Editing a minibinder against the C-terminal domain of DnaA

The target is a Hymenobacteraceae protein containing the C-terminal domain of the chromosomal replication initiator DnaA: METEVNLDFIQKTVAEYFQVSLDSLKAKTRKKEIVTARQVAMYFAKEFTSHSLKSIGYHFGGRDHSTVIHSVQTVSDLIDTDKKFKASIQELQKKFKSKAG

The starting design is a 66-residue minibinder: GAPELTEAELAAAAERLIAEFRREEGLSEERVRILYEFFRRYRRFIRGPPEQARRKLRRAVRLILN

This is the structural model for those sequences.
């Protein structure tokens, strides 16, 4: 009955938080809100799972490892420069820490 | 602001950083290829003052290693 933090859970949680569809995280769309949610989901996938960069990319519409690296760096930069964004990431992070703990 | 690295200078900086990590961390050939591919595709996002460029390259290596 223990629920672990996996890619599916991260994708669903982030999609819900940003109010985007789960399918949009895997799509090619470049709409800002969806791109942001997708990048945040990749960031948490790298942070909270043992999936390789290639495996993470596969779960996000067949994106390559370079896209995953760039997405994680973009989120990291936003955390450092946007206080509201940082607060959002911290709120989401609690959901994953609570679930894992 | 500060002088930006030319394409050749950025490539040379990337080569030096990769060599440093291969010596100290033991990057596999696959990991090195991934890092070069990232650099080739996203080097415009790592342009800027040399210190910022090095910092972004180091972060990319860290992500690849983990």
């Amino acid at each position: 009955m223990e629920t672990e933090v996996n890619l599916d859970f991260i994708q669903k949680t982030v999609a819900e938080y940003f109010q985007v569809s789960l399918d949009s995280l895997k799509a090619k769309t470049r709409k800002k809100e969806i791109v942001t949610a997708r990048q945040v989901a990749m960031y948490f996938a790298k942070e909270f799972t043992s999936h390789s960069l290639k495996s993470i990319g596969y779960h996000f519409g067949g994106r390559d490892h370079s896209t995953v690296i760039h997405s994680v760096q973009t989120v990291s930069d936003l955390i450092d420069t946007d206080k509201k964004f940082k607060a959002s990431i911290q709120e989401l992070q609690k959901k994953f820490k609570s679930k894992a703990g | 602001g500060a002088p930006e690295l030319t394409e050749a200078e950025l490539a040379a900086a990337a080569e030096r950083l990769i060599a440093e990590f291969r010596r100290e961390e033991g990057l596999s050939e696959e990991r090195v290829r991934i890092l070069y591919e990232f650099f080739r595709r996203y080097r415009r996002f790592i342009r800027g003052p040399p210190e910022q460029a090095r910092r972004k390259l180091r972060r990319a290596v860290r992500l690849i290693l983990n």

The site is a largely helical patch of the target. The binder's second helix lies against target D64, H65, S66, T67, I69 and H70, while its third meets target K46, I69, V72, Q73 and D77. Every structure here is modeled, so the binding outcomes are predictions rather than measurements.

Each step edits the binder and is compared with the reference, the best design so far.

1. Binder E37 grazes target S66, F38 rests against target S66, I69 and H70, and R59 touches target Q73 and forms a salt bridge with D77. Might the E37S, F38Y, R59W variant be expected to bind more poorly? No; binding should be similar, and the starting design remains the reference. Y38 keeps the old ring's contacts, while W59 loses the salt bridge but still meets target Q73, now joined by binder F45. That salt bridge seems dispensable.

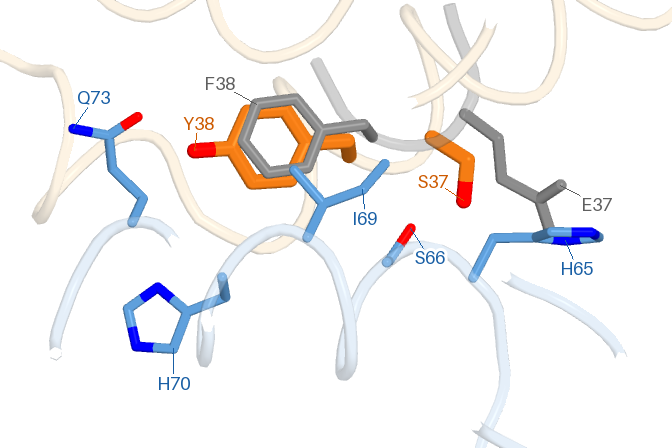
F38Y and E37S near target H65, S66, I69 and H70, with old side chains gray, new ones orange and target residues blue. In every panel, a dashed line is a polar contact in that particular model; some don't hold up in repeat predictions, and the text doesn't count them.

2. Binder Y42 lies against target S66, T67 and H70 and hydrogen-bonds to T67, while E37 skims S66. Do E37T and Y42R strengthen predicted binding? No, it gets weaker, and both edits are dropped. The variant cannot be placed reliably on the target. Trading an aromatic ring for a flexible, charged chain is a plausible cause, though E37T may contribute.

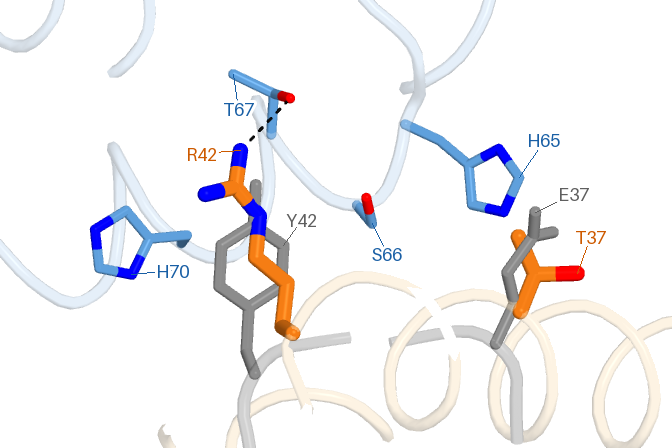
Y42R and E37T beside target H65, S66, T67 and H70.

3. Binder L63 sits against target K46, I69 and V72, R59 meets target Q73 and D77, and E37 brushes target S66. Quick question: do E37D, R59S and L63I make the design bind better? Yes, predicted binding goes up, and all three enter the reference. D37 lightly touches target H65 and S66, and S59 gives up the salt bridge but hydrogen-bonds to target Q73. I63 contacts target I69, V72 and Q73 and makes a backbone hydrogen bond with K46. Shorter polar groups and a differently branched hydrophobe may fit more closely, but no single edit can take the credit.

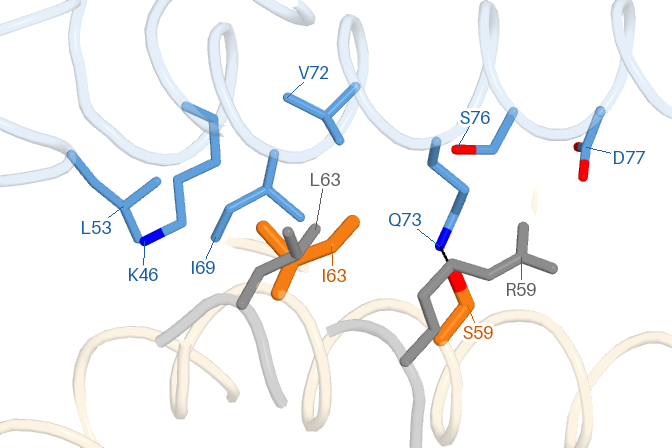
L63I and R59S among target K46, I69, V72, Q73 and D77.

4. Binder T6 and P49 lie in loops, with no lasting target contact. Might T6S and P49S be expected to weaken binding? No; the variant should bind better, and it becomes the reference. Neither serine holds on to the target, so their contacts do not explain the gain.

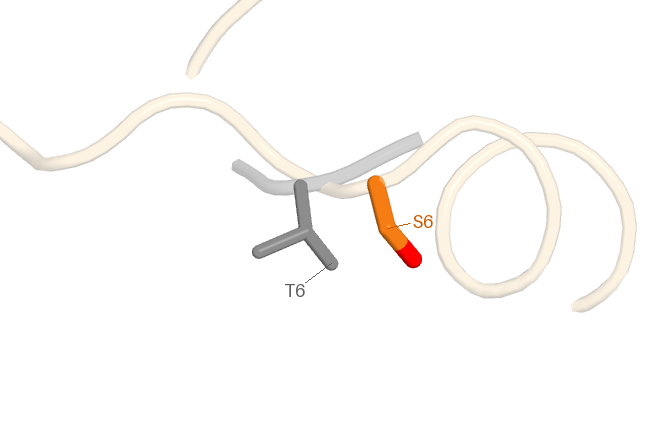
T6S, with no target residue near enough to draw.

5. In this reference, binder I34 leans on target H65, D37 now hydrogen-bonds to that histidine, and Y42 covers target S66, T67 and H70. Do I34N, D37S and Y42N strengthen predicted binding? No, it gets far weaker, and the reference stands. No dependable complex emerges. Removing two bulky packing groups and a carboxylate together probably strips the second helix of much of its grip.

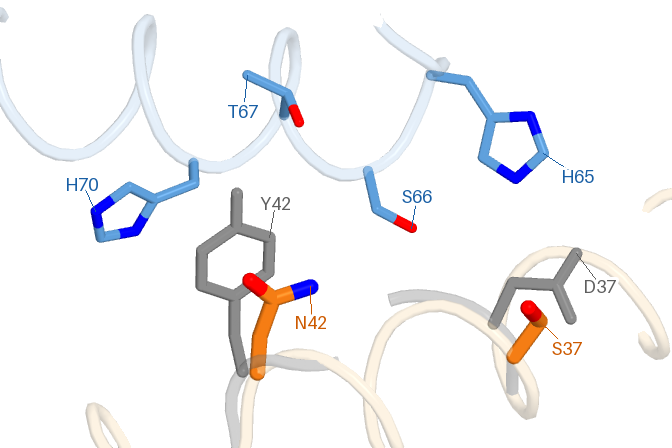
Y42N and D37S laid onto the earlier design's pose, near target H65, S66, T67 and H70.

6. Binder A60 just reaches target I69 and Q73, and I63 nestles against target I69 and V72. Do A60L and I63N make for a better binder? No, it is predicted to bind far worse, and neither edit stays. Its placement is uncertain. Asparagine may be too polar for those hydrocarbon side chains, leucine may crowd the space alanine occupied, or both.

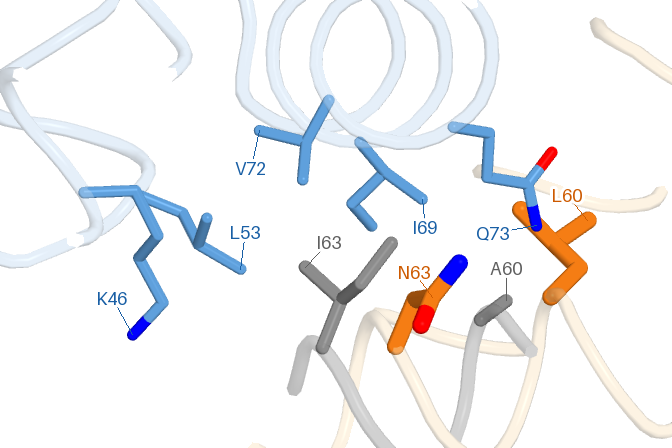
I63N and A60L laid onto the earlier design's pose, near target K46, I69, V72 and Q73.

7. Binder D37 hydrogen-bonds to target H65. Might the D37N variant be expected to bind more poorly? Yes, much poorer binding is expected, so aspartate stays. The variant finds no convincing position on the target. Asparagine has nearly the same size and shape as aspartate, so this lone edit suggests that the negative charge matters, perhaps by making a stronger hydrogen bond with the histidine.

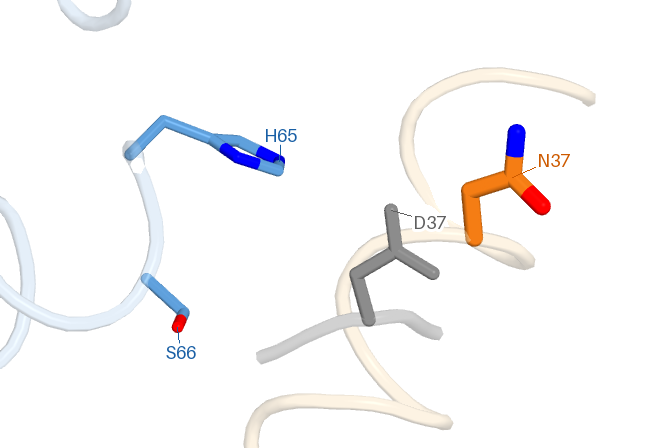
D37N beside target H65 and S66.

8. Binder F38 touches target S66, I69, H70 and Q73, with a backbone hydrogen bond to S66, while D37 bonds to target H65. Do D37L and F38T strengthen modeled binding? No, it gets far weaker, and both are discarded. L37 has no stable contact, and T38 turns to target H65, hydrogen-bonding there. Binder I34 loses that histidine, and Y42 moves its hydrogen bond from target T67 to Q73. The helix appears to slip once both ring and carboxylate are gone.

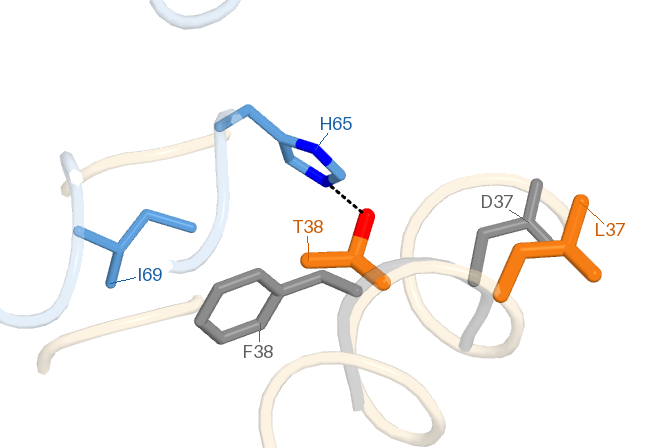
F38T and D37L near target H65 and I69, with the old binder laid onto the new pose.

9. Binder F38 spans target S66, I69, H70 and Q73 at the middle of the site. Does F38E make the design bind better? No, predicted binding falls sharply, and phenylalanine remains. The modeled complex is too uncertain to read. Glutamate probably cannot replace the ring's broad packing surface, and burying a charge beside target I69 would be costly.

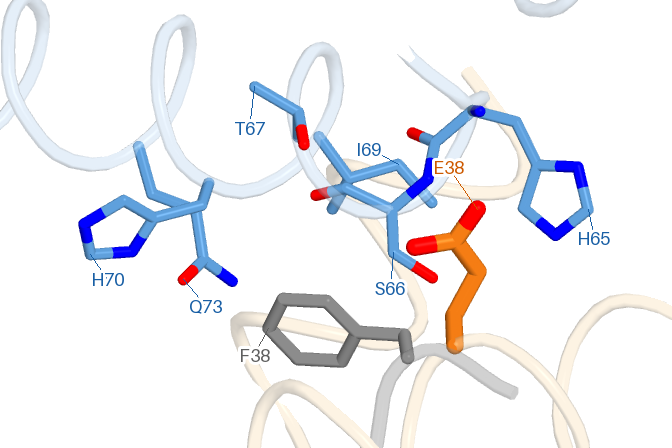
F38E laid onto the earlier design's pose, among target S66, I69, H70 and Q73.

10. Binder I34 rests on target H65, and the binder's last residue, N66, makes a backbone hydrogen bond with target K46. Might I34Y and N66E be expected to weaken binding? Yes, far poorer binding is expected, and the reference is unchanged. Y34 still touches target H65, but E66 has no steady partner. Binder F38 loses target H70 and its bond to S66, and Y42 trades its bond to target T67 for one to Q73. The larger residue at 34 may displace the helix, although the two edits are not separated.

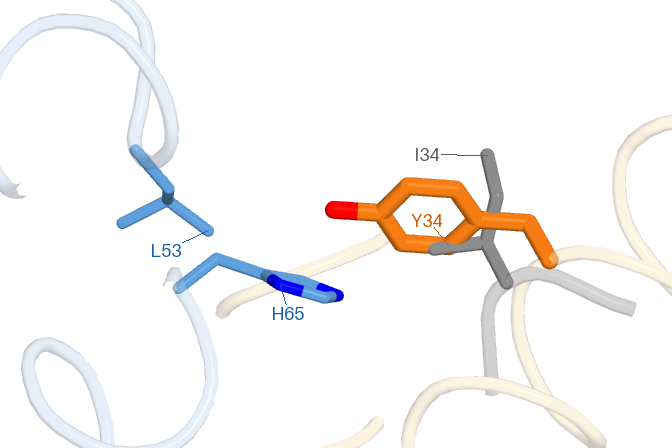
I34Y near target L53 and H65, with the old binder laid onto the new pose.

11. Binder A53, in the third helix, has no regular contact with the target. Does A53L strengthen predicted binding? Yes, it does, and the edit is carried forward. The leucine makes no steady contact either, but nearby binder K56 gives up its salt bridge with target D77 and gains packing and another hydrogen bond with target Q73. The benefit is probably indirect, perhaps through how the helix sits.

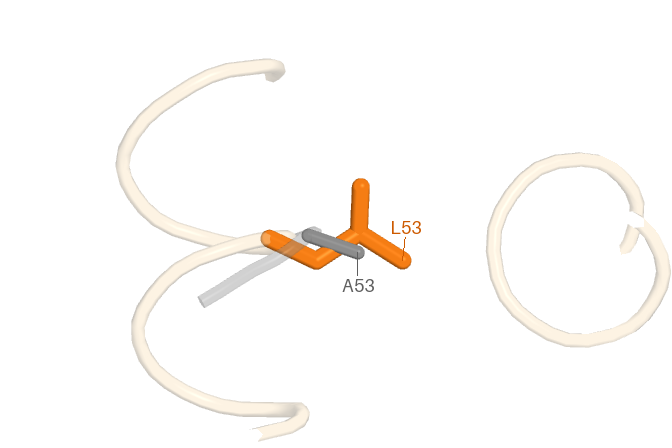
A53L, with no target residue close enough to show.

12. Binder K56 and S59 both touch and hydrogen-bond to target Q73, while F45 now has no consistent target contact. Do F45L, K56S and S59L improve binding? No, the variant is predicted to bind far worse and is set aside. It has no trustworthy pose. Disrupting the polar contacts around target Q73 is a likely cause, though F45L could also disturb the binder's own packing.

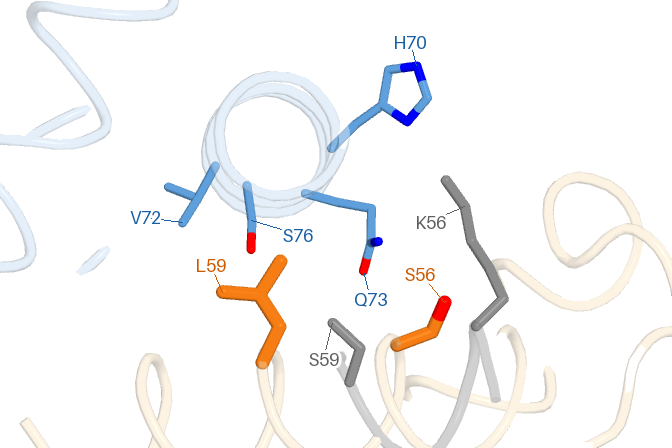
S59L and K56S near target H70, V72, Q73 and S76.

13. Binder R41 lies against target D64 and S66 and forms a salt bridge with D64, whereas R31 has no persistent contact. Might the R31Q, R41A variant be expected to bind more poorly? No; it should bind better, and both edits join the reference. A41 only brushes target S66. Binder D37 gains a backbone hydrogen bond with that serine, while F38 stops packing against it. Removing a long side chain may let the helix settle, and shedding positive charge may suit this lysine-rich target.

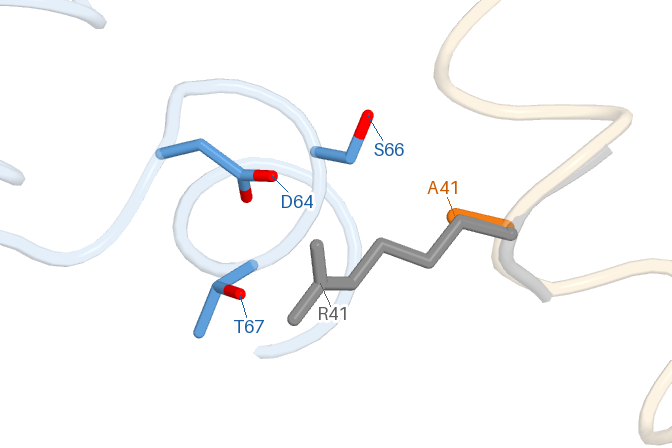
R41A beside target D64, S66 and T67.

14. Neither binder Y36, in the second helix, nor I46, in the following loop, steadily touches the target. Do Y36E and I46Q strengthen computed binding? No, it gets weaker, and neither is kept. The new residues also lack steady contacts, so the interface offers no explanation. The original hydrophobic groups may support the binder's fold.

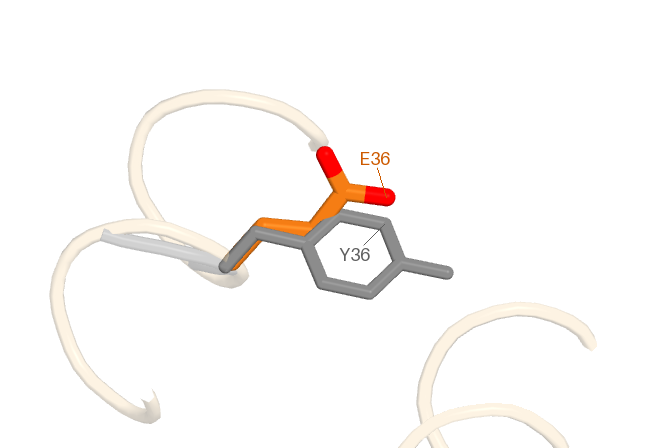
Y36E, with no target residue within drawing range.

15. Binder I63 contacts target I69 and V72 and has a backbone hydrogen bond with K46, which binder N66 grazes. Quick question: do I63D and N66I make the design bind better? No, predicted binding is far worse, and the reference holds. The variant has no clear placement. As in step 6, a polar group facing target I69 and V72 is the suspect, but again a second edit comes with it.

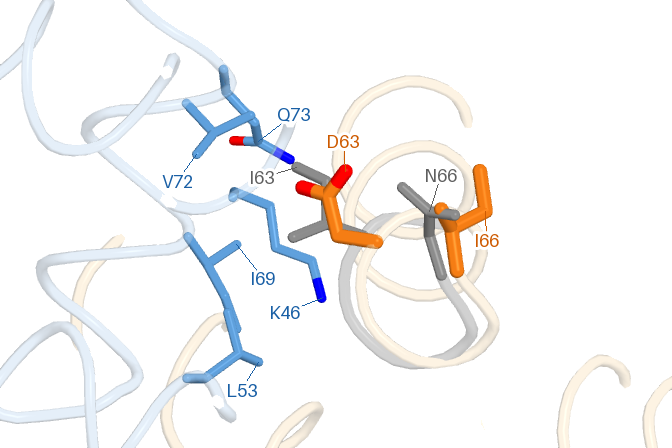
I63D and N66I laid onto the earlier design's pose, near target K46, I69 and V72.

16. Binder A41 skims target S66, Y42 covers target S66, T67 and H70, and I63 meets target K46, I69 and V72. Might A41L, Y42M and I63M be expected to weaken binding? Yes, much poorer binding is expected, and all three are dropped. L41 presses on target S66 and H70, and M63 on target K46, I69, V72 and Q73. However, M42 hardly reaches target H70, the hydrogen bond to T67 is gone, and binder D37 loses its bonds to target H65 and S66. The new hydrophobic contacts apparently cannot replace the ring and those bonds.

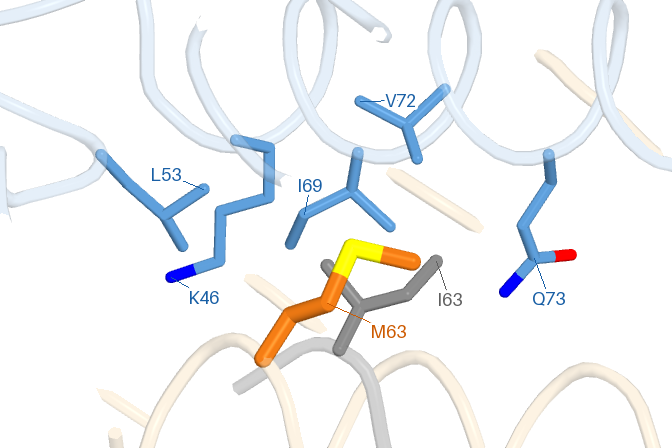
I63M among target K46, I69, V72 and Q73.

17. Binder D37 hydrogen-bonds to target H65 and has a backbone bond with S66, while A60 lightly touches target I69 and Q73. Do D37H and A60N strengthen predicted binding? No, it gets far weaker, and neither edit is adopted. There is no reliable complex to inspect. Losing the carboxylate would fit step 7, though a larger residue at 60 may add crowding.

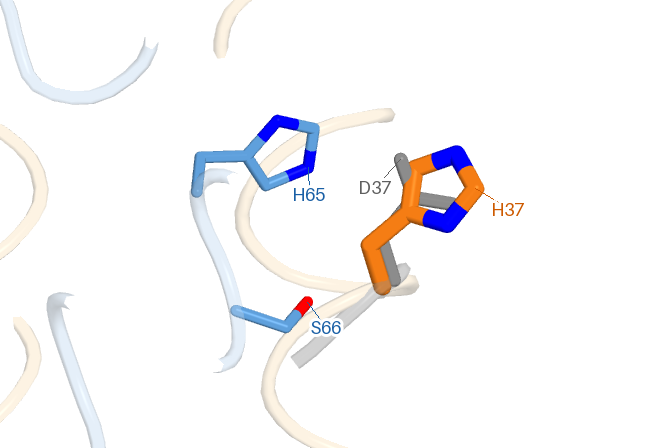
D37H laid onto the earlier design's pose, beside target H65 and S66.

The best design is the reference from step 13, carrying T6S, R31Q, E37D, R41A, P49S, A53L, R59S and L63I. It is predicted to bind far better than the start, with a confidently modeled interface.

Its sequence is: GAPELSEAELAAAAERLIAEFRREEGLSEEQVRILYDFFRAYRRFIRGSPEQLRRKLRSAVRIILN

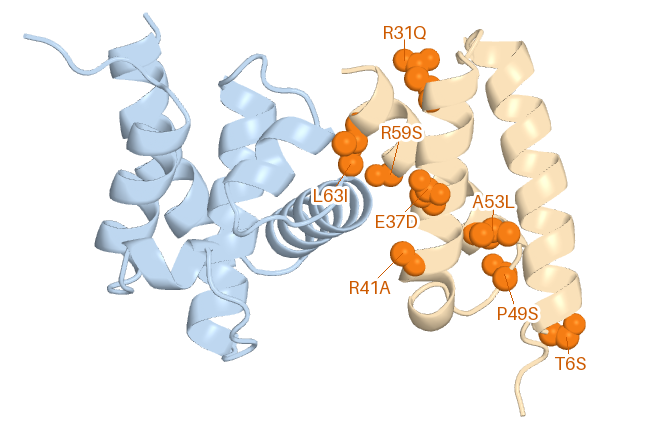
The whole final complex, with the target pale blue, the binder pale orange and side chains that differ from the start as orange spheres.

On the binder's second helix, the predictions favor isoleucine at 34 and aspartate at 37 against target H65, an aromatic ring at 38 over target I69 and H70, and tyrosine at 42 hydrogen-bonding to target T67. The evidence is clearest for 37 and 38, where single edits sharply weaken predicted binding. On the third helix, they favor hydrogen-bonding residues, K56 and S59, around target Q73, and branched hydrophobes, I63 and I64, on the patch formed by target I69 and V72. Leucine at binder position 53 seems to help indirectly, and the starting salt bridges to target D64 and D77 appear unnecessary.

The predictions argue against neutralizing binder D37 or replacing the ring at 38 with a charge. Less directly, because those edits come in groups, they also argue against losing the tyrosine at 42, putting a polar residue at 63, enlarging A60, or making Y36 and I46 more polar.